A surface that mixes greasy side chains with arginines and lysines poses a double problem: a binder has to cover the nonpolar parts closely while leaving the charged groups with water or a suitable partner. The target here, a DUF2835 family protein, has such a site, built mostly from strands, and the binder is a nanobody. Every structure and every outcome described below is a computational prediction, not a measurement.

Target sequence: MRDEESICRIIFQINLERQDMENYYAGRLTRFAGLSEDGRRVVLPASAFRPFVTESGVHGRFELVYQLTEKRIVSLRRLAPNSD

Starting nanobody: QVQLVESGGGLVQAGGSLRLSCAASGRTFSLSLMGWFRQAPGKEREIVGAIDLSSGSTYYADSVRGRVTISRDYAQNTVYLQMNSLKPEDTAVYYCAAKAFFVGTLREALRYADYWGQGTQVTVSS

Predicted structure:
């Protein structure tokens, strides 16, 4: 039960500019990619970021929670800015 | 909700070439990663290569590097595996695989693919 319902968390950065948003609204950009704080690539459907889209782009630290065995997204949320 | 169908396998002489196709259907807009595995009789399944559908970047296993190329056709939701300079040890069932989202390297991520094709046989005679 626990192994089949294992929950993974990863924190990653997204930095998409206004031009990327033009491609997003035109349907040309369907996937967003970011880099986790431990250096791993994270690629998600762009639709998952709809609540976070602004006119100037999509920026920030995000937490992805996903279920390992079923490979589904549990949650995606924006975190407070990281000053380094 | 995604189906993958491989084609293009067959019998070929050593030194020859083959192009495999993987046609994806269903909710293909959600795929972020596609690639190829192979499994020879009595051996474990091994990755051949992968393509990141967001960037077009590719990964190839050492055993095939320099002899294979992965490409895609957006209009047909199809990924191809071009294999050249084929060797008898390339004889295997080749599987297409795909993943909705991924974390990490293409190699690691494809091992946990969400969708698999039924496979196509490639036989390389000496």
């Amino acid at each position: 039960m626990r192994d089949e319902e294992s929950i993974c968390r990863i924190i990653f950065q997204i930095n998409l500019e206004r031009q990327d948003m033009e491609n997003y609204y035109a349907g040309r950009l369907t996937r967003f990619a970011g880099l986790s704080e431990d250096g791993r690539r994270v690629v998600l459907p762009a639709s998952a970021f709809r609540p976070f889209v602004t006119e100037s782009g999509v920026h920030g630290r995000f937490e992805l929670v996903y279920q390992l065995t079923e490979k589904r997204i549990v949650s995606l949320r924006r975190l407070a800015p990281n000053s380094d | 909700q995604v189906q993958l169908v491989e084609s293009g396998g067959g019998l070929v002489q050593a030194g020859g070439s083959l192009r495999l196709s993987c046609a994806a259907s269903g909710r293909t807009f959600s795929l972020s990663l596609m690639g190829w595995f192979r499994q020879a009789p009595g051996k474990e399944r091994e990755i051949v290569g992968a393509i990141d559908l967001s960037s077009g970047s590719t990964y190839y296993a050492d055993s095939v590097r320099g002899r294979v190329t992965i490409s895609r056709d957006y209009a047909q939701n199809t990924v191809y595996l071009q294999m050249n300079s084929l060797k008898p040890e390339d004889t295997a069932v080749y599987y297409c695989a795909a993943k909705a989202f991924f974390v990490g390297t293409l190699r690691e991520a494809l091992r946990y693919a969400d969708y698999w094709g039924q496979g196509t046989q490639v036989t390389v005679s000496s």

Residues are numbered sequentially along each chain, without an antibody numbering scheme. In the starting model, CDR1 and CDR2 lie against target R31, R41 and V43. CDR3 pairs its backbone with the target strand carrying R41 and V43 and reaches a largely nonpolar patch around target Y66. Each mutant is built on the best design so far and compared with it.

The first mutant is S32L, in CDR1, where the serine rests against target V43. Predicted affinity falls sharply, and the model no longer settles on a reliable pose. Leucine might seem a natural partner for valine, but the likely difficulty is room: a gap that suits serine may not admit a much larger, branched side chain.

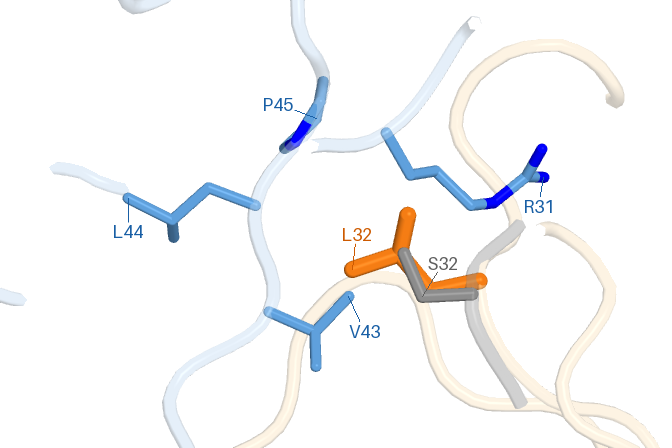
The binder's S32L replacement near target R31, V43, L44 and P45, with the old side chain gray, the new one orange and target residues blue. Throughout, dashed lines are the polar contacts of just the one model drawn; the discussion ignores those that don't recur across predictions.

F101L alters a CDR3 phenylalanine that nestles among target L44, L64, Y66, K71, R72 and I73. This mutant is predicted to bind far more weakly, with no dependable placement on the target. Leucine keeps the hydrophobic character but is smaller and lacks a flat face, so it probably cannot fill the pocket as the ring does.

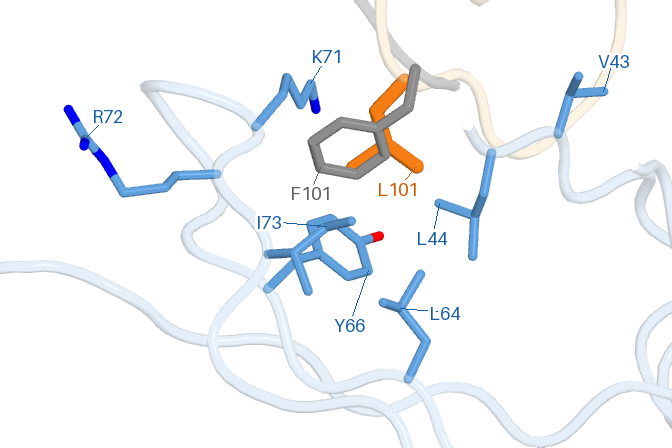
F101L among target L44, L64, Y66, K71, R72 and I73.

In CDR2, S54T replaces a serine that lies against target R31 and hydrogen-bonds to target R41. The mutant underperforms badly in silico, and its binding mode becomes uncertain. Threonine retains the hydroxyl, which suggests that the added methyl group crowds this spot or turns the hydroxyl away.

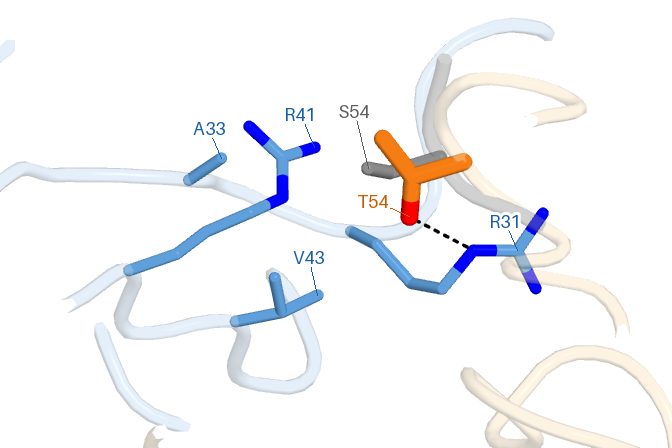
S54T beside target R31, A33, R41 and V43.

S57D/D114E combines two replacements. S57 in CDR2 has no lasting contact with the target, while D114 in CDR3 leans on target K71. Predicted affinity rises, making this the best design so far. D57 forms a salt bridge with target R41, and E114 stays against K71. Binder F102 also comes to rest on R41, while binder S54 loses its hydrogen bond there. Acidic side chains plausibly suit these basic neighbors, but neither replacement is tested alone, so the credit cannot be assigned.

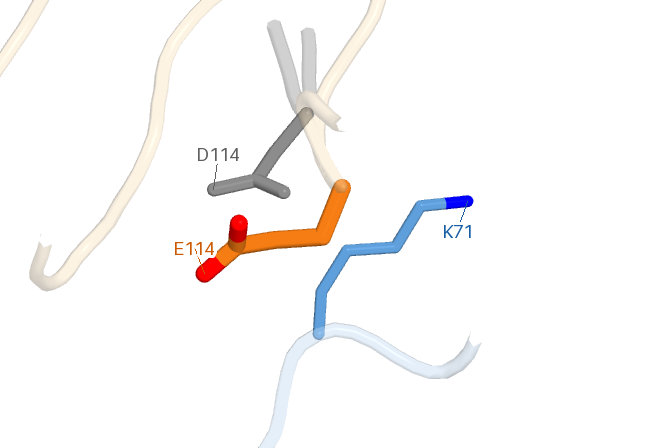
The binder's D114E replacement next to target K71.

With that pair carried forward, S54R changes the serine that still touches target R31. The replacement is predicted to diminish binding severely, and no convincing complex emerges. Arginine would bring positive charge close to target R31 and R41. Since neutral threonine also fares poorly here, limited space is the simpler explanation for both, with repulsion a possible extra cost.

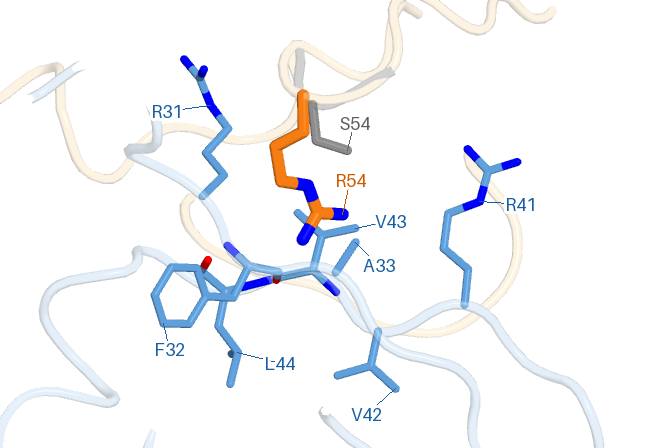
S54R laid onto the earlier design's pose, with target R31, A33, R41 and V43 among the residues drawn.

F102H concerns a CDR3 residue whose ring lies on target R41 and V43 and whose backbone hydrogen-bonds to that of V43. The mutant is predicted to bind much worse, and its position on the target is unresolved. Histidine could in principle make the same backbone bond, but its smaller, more polar ring is probably a poor cover for the valine.

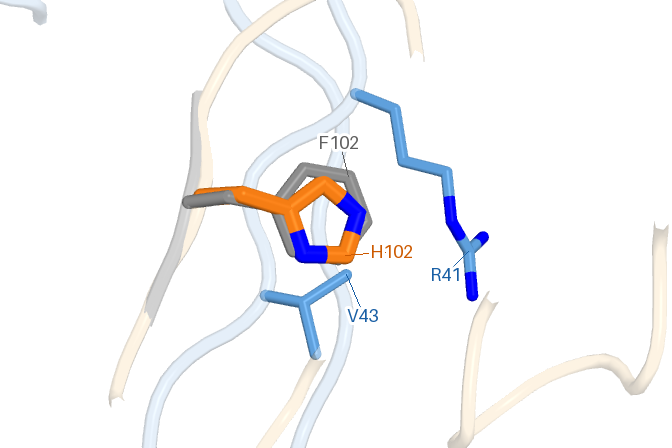
F102H with target R41 and V43.

G104S adds a side chain at a CDR3 glycine whose backbone pairs with the backbone of target R41. Predicted affinity drops steeply, leaving no trustworthy pose. Glycine fits tight spaces and adopts backbone angles that other residues resist, and either property could be what lets the loop lie along the target strand.

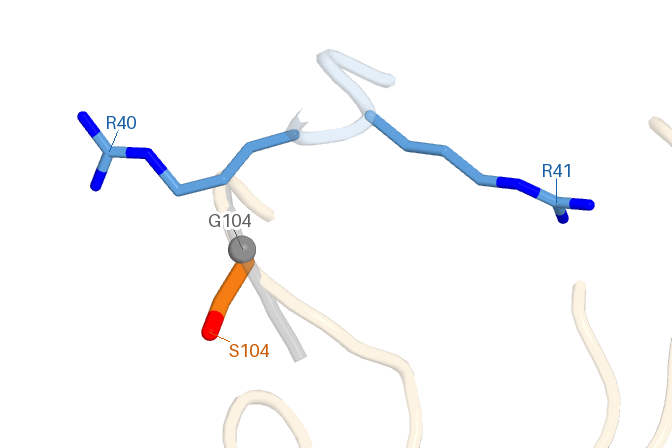
G104S alongside target R40 and R41.

L31V/A113L spans two loops. L31 in CDR1 makes a backbone hydrogen bond to target R31, and A113 in CDR3 has no persistent target contact. Together they are predicted to weaken binding greatly. V31 keeps the backbone bond, and L113 remains off the target. Around target R41, the binder loses the D57 salt bridge and the F102 packing but regains the S54 hydrogen bond. These shifts do not clearly explain so large a loss, and either replacement could be responsible.

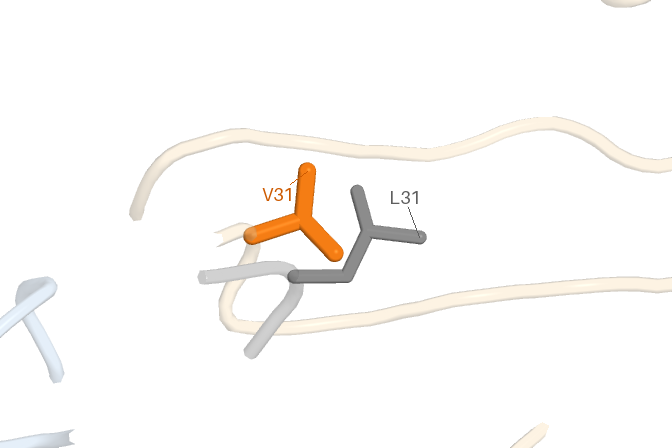
The binder's L31V replacement, with no target residue close enough to be drawn.

F102Y adds a hydroxyl to the ring that covers target R41 and V43. In silico, this mutant underperforms by a wide margin and cannot be placed with confidence. Histidine and tyrosine differ in size, yet both bring polar atoms into the ring position, so the site appears to favor a wholly nonpolar ring of phenylalanine's dimensions.

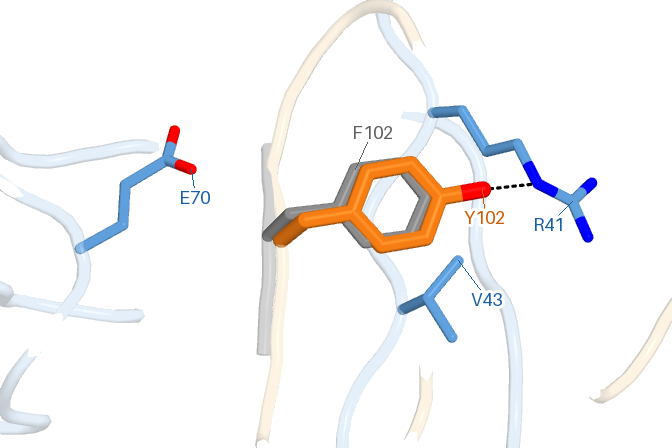
F102Y near target R41, V43 and E70.

S55E puts an acid in CDR2, where the serine only grazes target R41. The mutant is predicted to bind far more weakly. E55 brushes target A33 and R41 without forming a salt bridge, and packing is lost elsewhere: binder S30 from target P45, L53 from target R31, and F101 from target L64. The longer side chain may nudge the whole binder out of position. A nearby opposite charge is no guarantee of a useful pair.

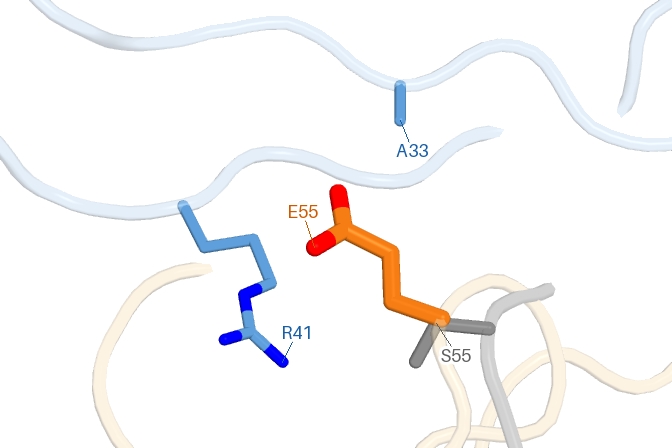
S55E beside target A33 and R41.

A113I on its own enlarges the CDR3 alanine that has no regular contact with the target. It is predicted to boost binding and joins the best design so far. I113 makes no steady contact either, but binder E108 gains a salt bridge with target R40, while the D57 bridge and F102 packing on target R41 disappear. The effect is presumably indirect, perhaps through the shape of CDR3. Those same R41 contacts vanish in L31V/A113L, so their loss does not decide the outcome, and that double mutant leaves the effect of leucine alone unknown.

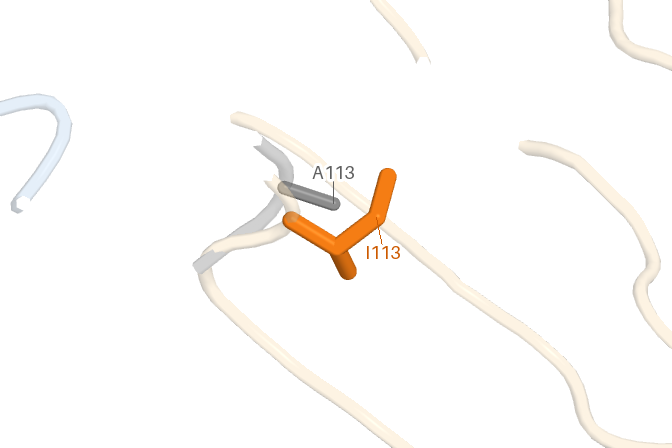
The binder's A113I replacement, with no target residue near enough to be shown.

G104S/Y112F changes the glycine paired with target R41 and a CDR3 tyrosine that lies across target L68, T69 and K71. Predicted affinity falls a long way, and the model finds no well-defined arrangement. G104S had that effect alone and could account for it again, so little can be learned here about the tyrosine's hydroxyl.

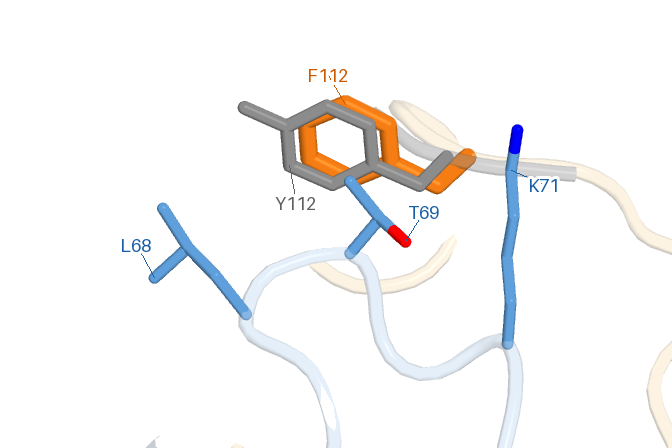
The binder's Y112F replacement with target L68, T69 and K71.

K99D reverses the charge of a CDR3 lysine that sits against target K71, positive next to positive. The mutant is predicted to bind more tightly and becomes the best design so far. D99 keeps the contact with K71 and now forms a salt bridge with it. The likely benefit is twofold, since one replacement removes a repulsion and supplies an attraction.

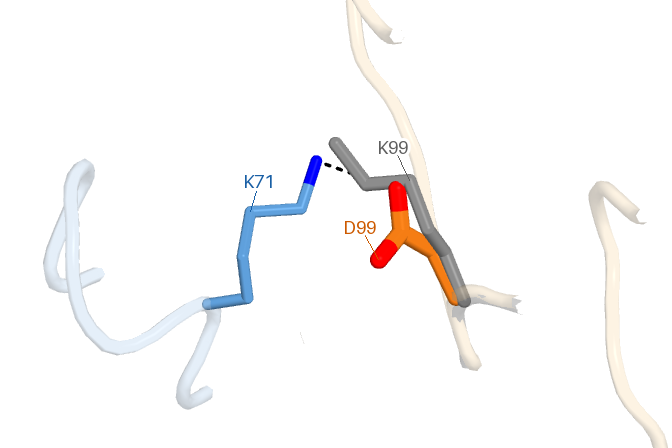
K99D facing target K71.

F29Y adds a hydroxyl to a CDR1 phenylalanine that only skims target P45 and S47. Predicted affinity is essentially unchanged, and the replacement is not kept. Y29 just reaches S47, and binder S54 loses its hydrogen bond to target R41, which had returned in the best design so far. At the rim of the interface, the new hydroxyl can probably stay in water at little cost or gain.

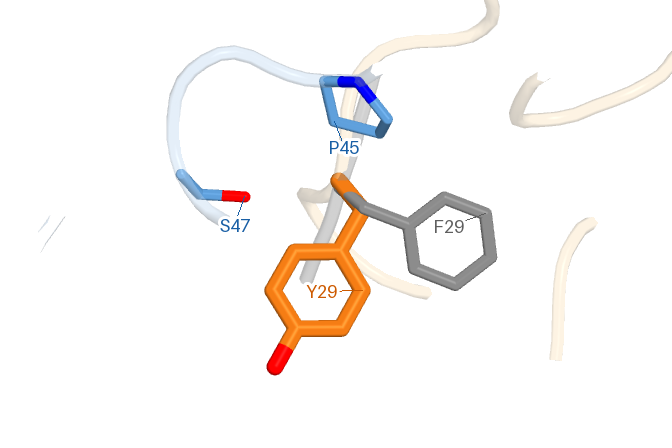
F29Y near target P45 and S47.

Y112N exchanges the ring lying on target L68, T69 and K71 for a short amide. This mutant is predicted to bind worse. N112 makes a hydrogen bond to the backbone of L68, but the tyrosine's packing is gone. A bond that water could equally provide seems too little to repay the loss of broad contact.

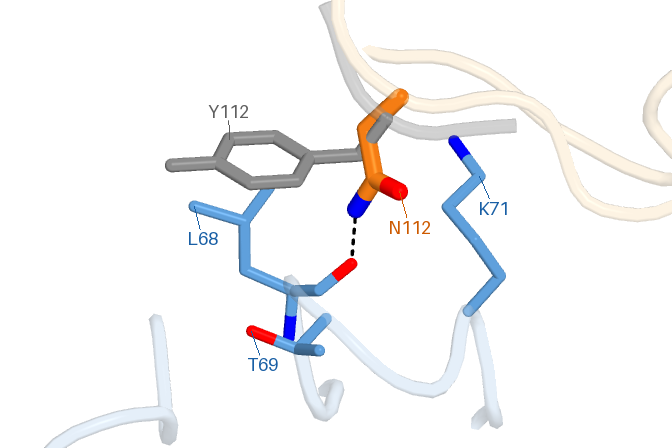
Y112N against target L68, T69 and K71.

S55R/G104L alters the CDR2 serine at the edge of target R41 and the CDR3 glycine bonded to that residue's backbone. The pair is predicted to diminish binding drastically, with no credible pose. Leucine is bulkier than the serine already tried at 104, and arginine at 55 would place a long, positive side chain near R41. Either could be enough, and this mutant does not separate them.

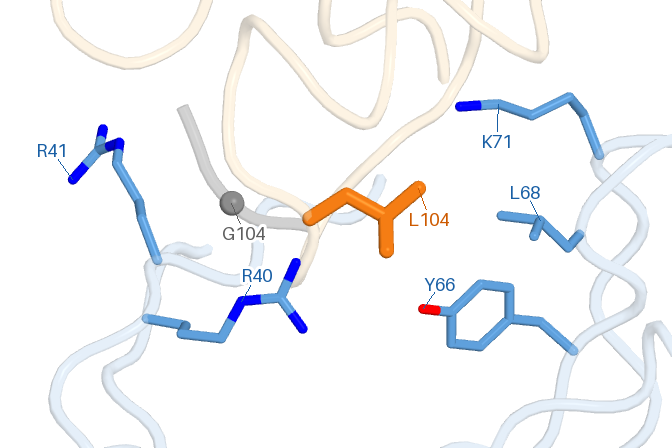
G104L laid onto the earlier design's pose, with target R40, R41, Y66, L68 and K71.

The best design overall carries S57D/K99D/A113I/D114E. It is predicted to bind far more tightly than the starting nanobody, and its interface is modelled with confidence.

Final nanobody: QVQLVESGGGLVQAGGSLRLSCAASGRTFSLSLMGWFRQAPGKEREIVGAIDLSSGDTYYADSVRGRVTISRDYAQNTVYLQMNSLKPEDTAVYYCAADAFFVGTLREALRYIEYWGQGTQVTVSS

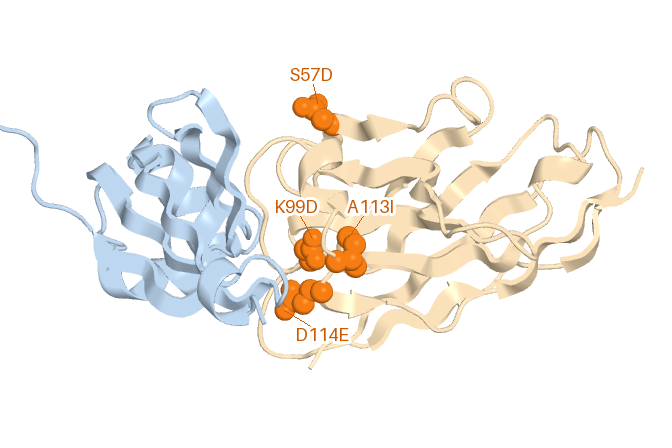
The whole final complex, with the target pale blue, the binder pale orange and the side chains that differ from the start shown as orange spheres.

The predictions favor a binder that preserves a closely fitted CDR3 core: phenylalanine at 101 in the pocket around target L44, L64 and Y66, phenylalanine at 102 over target V43, and glycine at 104, with the backbones of 102 and 104 paired to the target strand. Binder V103 adds nonpolar contact with target I10, V42 and Y66, and tyrosine at 112 covers the loop at target L68 and T69 better than asparagine does. Isoleucine at 113 is favored over alanine, apparently indirectly.

Around that core, the models favor well-placed acids: binder D99 against target K71, with E114 alongside, D52 with target R41, and E108 with target R40. Binder positions 32, 54 and 55 do best as small serines among the residues tried. The predictions argue against extra bulk at those positions or at 104, a smaller side chain at 101, a polar ring at 102, and a positive charge facing target K71.